Student: The target is the helicase ATP-binding domain of rice DEAD-box ATP-dependent RNA helicase 17: IPVAMSGQHMLVKAATGTGKTLAYLAPIVHLLQMREPRVERTDGTFALVLVPTRELCLQVYGIAQQLVHRFHWLVPGYIMGGENRAKEKARLRKGISILIATPGRLLDHLQHTSSFVYPNMRWIVFDEADSILELGFGKALEDILEHLGSRNDTSNQNKNKMEPMKRQNLLLSATLNEKVNRLAKISLKNPVMI

The starting nanobody, numbered sequentially, is: EVQLVESGGGLVQAGGSLGLSCSASGLTFKFYVMGWYRQAPGKQREFVARIFYLGLTDYADTVKGRFTISRDNAKNTVYLQMNSLKPEDTAVYYCSSYLEPDDPYWGQGTLVTVSS

The predicted pose of the binder on its target:
């Protein structure tokens, strides 16, 4: 938790569970609810949590929903396969502060939903990274990362003297195999290993 | 398809107690926020209680300390225990269920009548 609040990228070897979900969501919610000026829905997405399955997506969403219960300006949401795409598009247009998503449907929205607002994104979390990769989402994750610009992308969006959003990425995995290590290399900068 | 079926409504004297239940089908129950709303004759439907995935509860001020919401995920059932009932609690009680708060499912309701 102290490392999660430090802004450092993290590689965490651990099995998933509600305790581990709280370990990354609680710091994110804490830091977001403290922001001045207060987060608005038009600010779009600040935190993205990538998960392998619909079940984990709903589990993480439910925890987020409970955590932000008293912070009505922080809006969680989910994007996952098998859901009504038009409803997802409408929610993205309105703004989702903390977004939990499966990779395929998220990539589709990044490519085709122009109203999806994410320039303020500060956190990318890969929860169950080994499972995400086992299910064959490796290419989708690479495309998502390139779309979001986490691989040393520079953007003209910072022409004004506005503070650039410093991104913190977290990768959680029960197993540290070759595919997970490759994902870590392309997604994490100088990570703290746990 | 999602179905929510309330039961337990009836006539009870003021000061008495009544337990409502709502059986859910067609959804993955444990992930849903479950709740109770009520509508008295001539009034708008109002919030009574809700219970979140991990058991956090939220109550309307008018029922705090008298009503208790609970859930049994194994039975896909949410309960509302109503104690110290008042005539003002007379209403049709509706079970609600949502993942996204602007997209709820509703039951058909069960009538609770509290006589003086």
């Amino acid at each position: 938790i102290p490392v999660a609040m430090s802004g450092q990228h993290m590689l965490v070897k651990a099995a998933t569970g509600t305790g581990k979900t709280l370990a990354y969501l609680a710091p994110i919610v804490h830091l977001l609810q403290m922001r001045e000026p207060r987060v608005e829905r038009t600010d779009g997405t600040f935190a993205l949590v990538l998960v392998p399955t619909r079940e984990l997506c709903l589990q993480v969403y439910g925890i987020a929903q409970q955590l932000v219960h008293r912070f009505h300006w922080l809006v969680p949401g989910y994007i996952m396969g098998g859901e009504n795409r038009a409803k997802e598009k409408a929610r993205l247009r309105k703004g989702i502060s903390i977004l939990i998503a499966t990779p395929g449907r998220l990539l589709d929205h990044l490519q085709h939903t122009s109203s999806f607002v994410y320039p303020n994104m500060r956190w990318i979390v890969f929860d169950e990274a080994d499972s995400i990769l086992e299910l064959g989402f490796g290419k989708a994750l690479e495309d998502i990362l390139e779309h979001l610009g986490s691989r040393n992308d520079t953007s003209n969006q910072n022409k004004n003297k506005m503070e650039p959003m410093k991104r913190q990425n977290l990768l959680l995995s029960a197993t540290l195999n070759e595919k997970v290590n490759r994902l870590a290399k392309i997604s994490l900068k100088n990570p703290v290993m746990i | 398809e999602v179905q929510l079926v309330e039961s337990g409504g009836g006539l009870v004297q003021a000061g008495g107690s009544l337990g409502l239940s709502c059986s859910a089908s067609g959804l993955t129950f444990k992930f849903y926020v479950m709740g109770w709303y009520r509508q008295a004759p001539g009034k708008q439907r109002e919030f009574v209680a809700r219970i979140f995935y991990l058991g956090l509860t939220d109550y309307a001020d008018t029922v705090k300390g008298r009503f208790t919401i609970s859930r049994d995920n194994a039975k896909n059932t949410v309960y509302l225990q109503m104690n110290s009932l008042k005539p003002e609690d007379t209403a049709v009680y509706y079970c609600s269920s949502y993942l996204e708060p602007d997209d709820p499912y509703w039951g058909q309701g069960t009538l609770v009548t509290v006589s003086s």

Tutor: All structures and outcomes here are computed predictions, not measurements.

Student: Could p.Leu56Tyr weaken the interaction with the target?

Tutor: Yes, it likely weakens it greatly. The binder's Leu56, in CDR2, rests against target Gln66 and His69. With tyrosine, no reliable binding arrangement emerges, perhaps because the ring is too bulky.

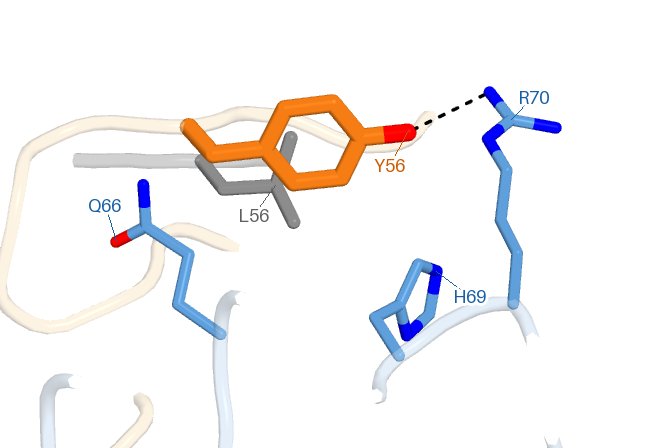
Binder p.Leu56Tyr (old side chain gray, new orange) beside target Gln66, His69 and Arg70 (blue). These views use one predicted model apiece and draw its polar contacts as dashes; the discussion ignores those that don't recur across predictions.

Student: What's the likely effect of p.Glu100Trp?

Tutor: Likely a large loss in binding. In CDR3, Glu100 hydrogen-bonds to target Tyr61, lies against Tyr78 and forms a salt bridge with Arg91. Tryptophan may overcrowd this polar spot, and the candidate's placement becomes uncertain.

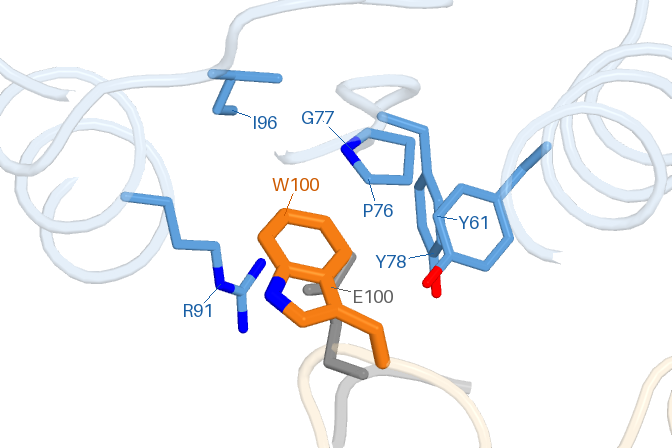
Binder p.Glu100Trp with target Tyr61, Tyr78 and Arg91.

Student: Is the candidate with p.Leu54Gln and p.Asp102Ser a better binder than the parent?

Tutor: No, it's predicted to be far poorer. In the parent, CDR2's Leu54 meets target Gln66 through packing and a backbone hydrogen bond, while CDR3's Asp102 only grazes Arg91. The candidate has no dependable pose, and neither substitution can be singled out.

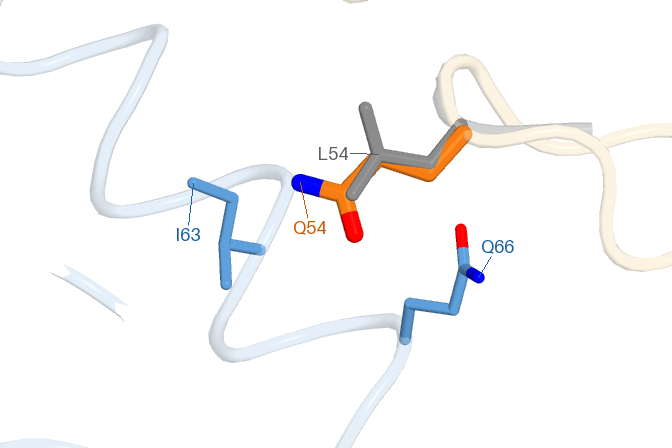
Binder p.Leu54Gln, overlaid on the parent's pose, with target Ile63 and Gln66.

Student: Do p.Tyr53Phe and p.Leu54Phe together improve complementarity at the interface?

Tutor: No, predicted binding worsens. CDR2's Tyr53 covers target Gln59, Gly62 and Ile63, whereas Phe53 keeps only the first two. Phe54 picks up Ile63 and retains the Gln66 contacts. So similar a footprint leaves the loss unexplained.

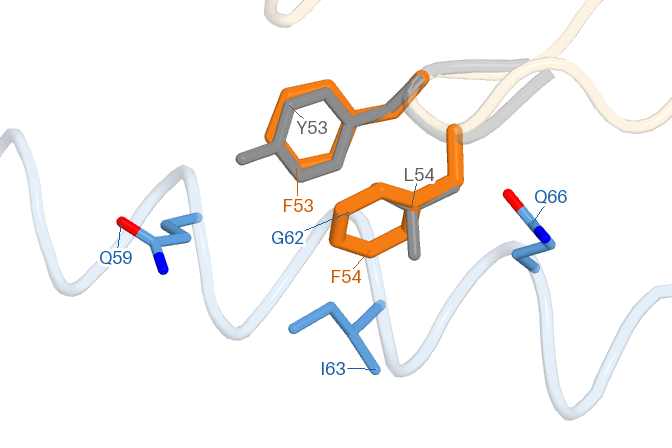
Binder p.Tyr53Phe and p.Leu54Phe with target Gln59, Gly62, Ile63 and Gln66.

Student: Gain, loss or no change from p.Phe52Asn?

Tutor: A large predicted loss. Phe52 in CDR2 spreads across target Gln65, Gln66 and His69. Small, polar asparagine probably cannot replace that broad surface, and no convincing complex results.

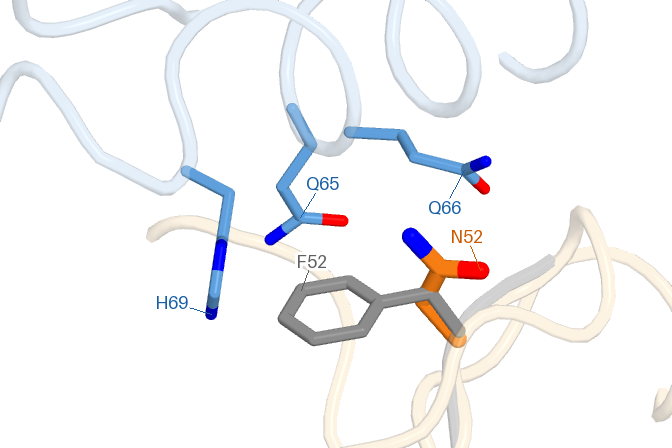
Binder p.Phe52Asn, overlaid on the parent's pose, with target Gln65, Gln66 and His69.

Student: Could p.Asp102Met weaken the interaction?

Tutor: Yes, it likely does. Asp102 skims target Arg91; methionine brushes Lys94 instead, while binder Leu54 gains contact with target Ile63. A negative charge may help near these basic residues even without close contact.

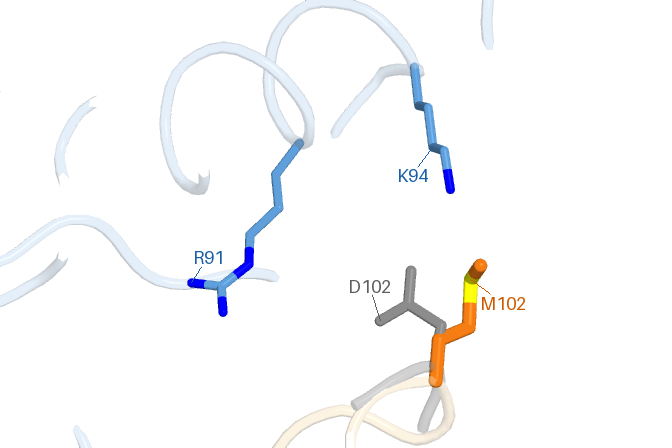
Binder p.Asp102Met with target Arg91 and Lys94.

Student: What's the likely effect of p.Tyr98Ile?

Tutor: Likely no real change, so the parent stays. Either side chain at this CDR3 position hardly reaches target Gln65. Elsewhere, binder Val33, Leu54 and Asp102 gain contacts with target Gln65, Ile63 and Arg41, respectively. Binder Leu99 loses its hydrogen bond to Gln65, and Asp103 its salt bridge to Arg91. These shifts may cancel.

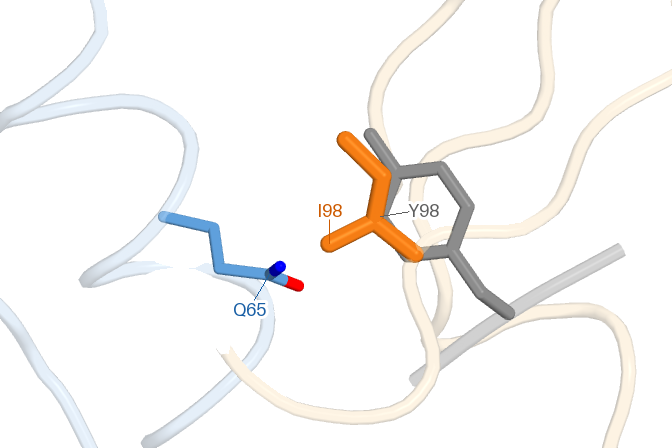
Binder p.Tyr98Ile with target Gln65.

Student: Is the p.Leu99Met version a better binder than the parent?

Tutor: No, it's expected to be much poorer. CDR3's Leu99 nestles against target Leu58 and Tyr78, its backbone hydrogen-bonding to Tyr61 and Gln65. Methionine is also hydrophobic, yet gives no trustworthy pose, suggesting that leucine's branched shape matters.

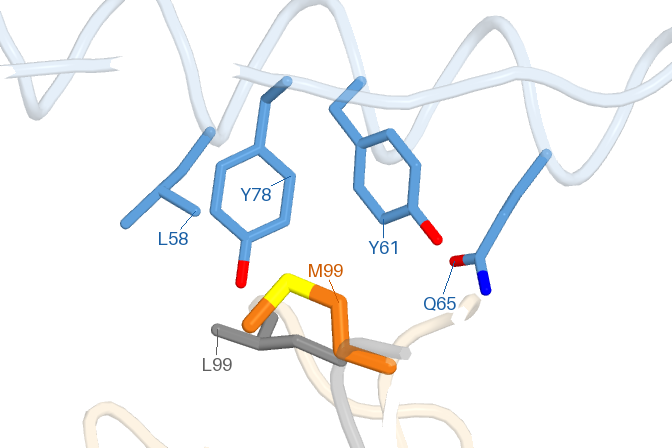
Binder p.Leu99Met with target Leu58, Tyr61, Gln65 and Tyr78.

Student: Do p.Phe31Tyr and p.Tyr53Asn together improve complementarity?

Tutor: Yes, predicted binding improves, making this the new parent. In CDR1, Phe31 touches target Glu55, Leu58 and Gln59; Tyr31 keeps only Leu58. Asn53 gives up tyrosine's packing and just skirts Gly62 and Gln66, while binder Leu54 reaches target Ile63. The thinner contacts don't explain the gain, and neither substitution alone can be credited.

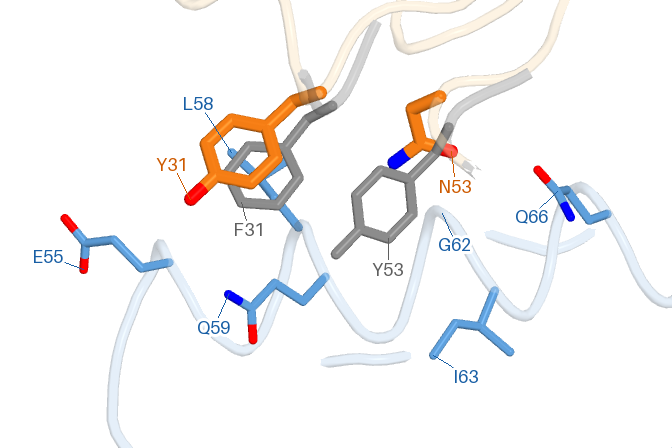
Binder p.Phe31Tyr and p.Tyr53Asn with target Glu55, Leu58, Gln59, Gly62, Ile63 and Gln66.

Student: Gain, loss or no change from p.Leu56Asn?

Tutor: A large predicted loss. Leucine's fit against target Gln66 and His69 gives way to an unsettled pose. Asparagine is close to leucine in size, so its polarity may be the problem.

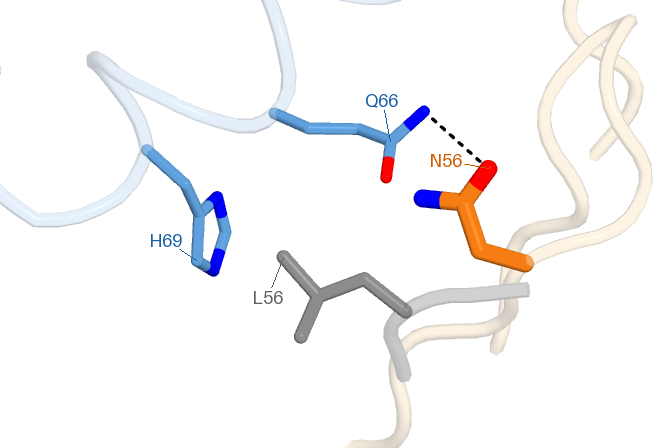
Binder p.Leu56Asn with target Gln66 and His69.

Student: Could p.Glu100Val weaken the interaction?

Tutor: Yes, it likely weakens it sharply. Valine still touches target Tyr78 and Arg91, but loses the Tyr61 hydrogen bond and the Arg91 salt bridge. Like tryptophan, it seems a poor substitute for a flexible chain with a polar tip.

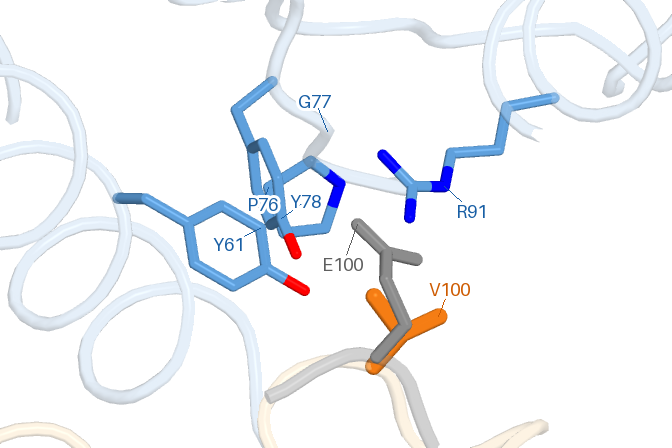
Binder p.Glu100Val with target Tyr61, Tyr78 and Arg91.

Student: What's the likely effect of p.Tyr31Ala?

Tutor: Likely a large loss in binding. Tyr31's ring leans on target Leu58, and with alanine the binder has no well-defined placement. A methyl group presumably cannot cover that hydrophobic side chain.

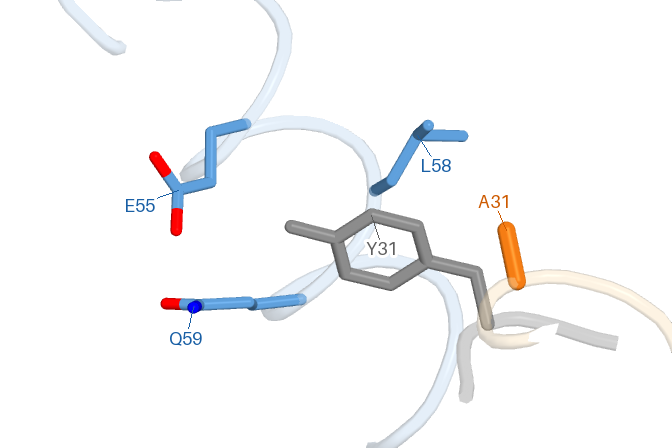
Binder p.Tyr31Ala with target Glu55, Leu58 and Gln59.

Student: Is the candidate with p.Leu99Glu and p.Glu100Gln a better binder than the parent?

Tutor: No, it's predicted to be far poorer. Glu99 loses leucine's packing and backbone hydrogen bonds and sits near target Glu83, where like charges could repel. Gln100 stays against Tyr78 and Arg91, trading glutamate's polar links for a hydrogen bond to Tyr78's backbone. Binder Tyr31, Asn53 and Pro101 gain packing, but Gly55 loses its backbone hydrogen bond to target Gln66. This pair alone cannot apportion the loss.

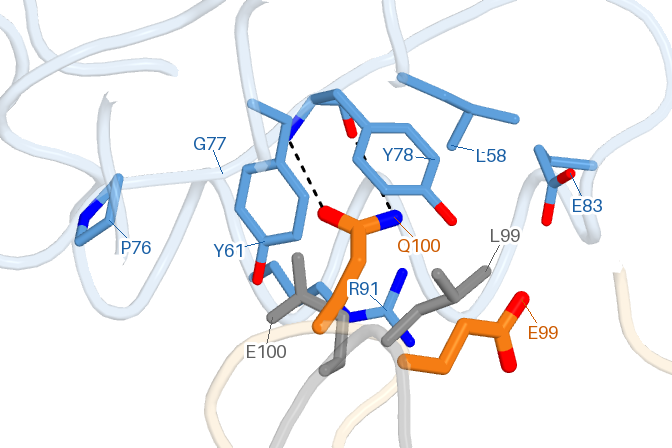
Binder p.Leu99Glu and p.Glu100Gln with target Leu58, Tyr61, Tyr78, Glu83 and Arg91.

Student: Does p.Leu56Ala improve complementarity?

Tutor: No, predicted binding worsens, though less drastically than with tyrosine or asparagine. Alanine still touches target Gln66 and makes a backbone hydrogen bond to it, but no longer reaches His69. A medium-sized nonpolar side chain seems to fit best.

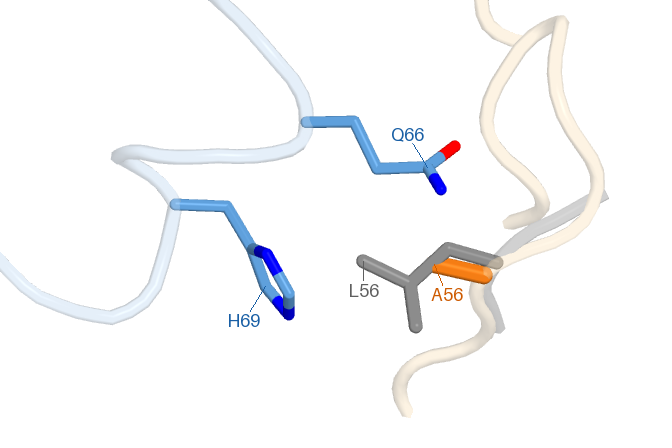
Binder p.Leu56Ala with target Gln66 and His69.

Student: Gain, loss or no change from p.Glu100Gln alone?

Tutor: A predicted gain, and it becomes the parent. Glutamine gives up the hydrogen bond to target Tyr61 and the Arg91 salt bridge, but lies against Tyr61, Tyr78 and Arg91. Binder Asp58 also meets target His69. Length and a polar tip apparently matter more than charge here, which points to p.Leu99Glu as the source of the earlier pair's loss.

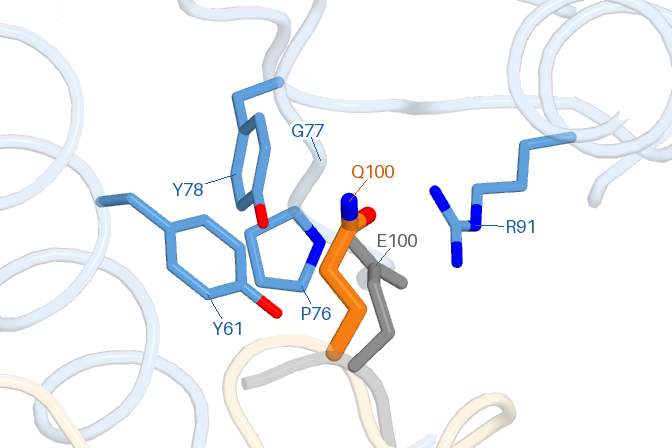
Binder p.Glu100Gln with target Tyr61, Tyr78 and Arg91.

Student: Could p.Asn53Ser weaken the interaction?

Tutor: Unlikely; it's predicted to strengthen it, and is kept. Like asparagine, serine only grazes target Gly62 and Gln66, and binder Asp58 loses its contact with target His69. The contacts don't account for the gain, though a smaller side chain may sit more easily against this helix.

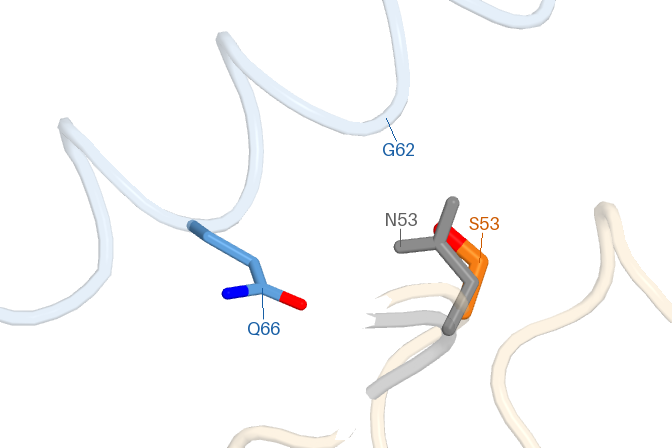
Binder p.Asn53Ser with target Gly62 and Gln66.

Student: Which design is best overall?

Tutor: That last candidate, carrying p.Phe31Tyr, p.Tyr53Ser and p.Glu100Gln relative to the start. It has a confidently modelled interface and far better predicted binding than the starting nanobody: EVQLVESGGGLVQAGGSLGLSCSASGLTFKYYVMGWYRQAPGKQREFVARIFSLGLTDYADTVKGRFTISRDNAKNTVYLQMNSLKPEDTAVYYCSSYLQPDDPYWGQGTLVTVSS

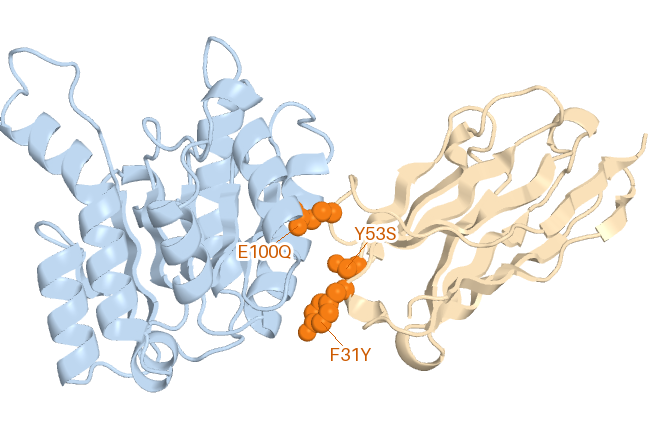
The final complex, with the target pale blue, the binder pale orange and side chains that differ from the start as orange spheres.

Student: What does this target want from a binder?

Tutor: The predictions favor hydrophobic cover along its helical face: an aromatic ring at binder position 31 against target Leu58, Phe52 over Gln65 and Gln66, and Leu56 against Gln66 and His69. Binder Leu54 and Gly55 add backbone hydrogen bonds to Gln66, although position 54 never changes in isolation. Position 53 does best with small, polar serine.

In CDR3, they favor Leu99 against target Leu58 and Tyr78, and neutral, polar Gln100 against Tyr61, Tyr78 and Arg91. Binder Asp102 and Asp103 finish in salt bridges with target Arg91 and Lys87, respectively.

They disfavor stripping the rings from binder positions 31 or 52, exchanging Leu56 for something bulkier, smaller or polar, and putting methionine or glutamate at 99, tryptophan or valine at 100, or methionine at 102.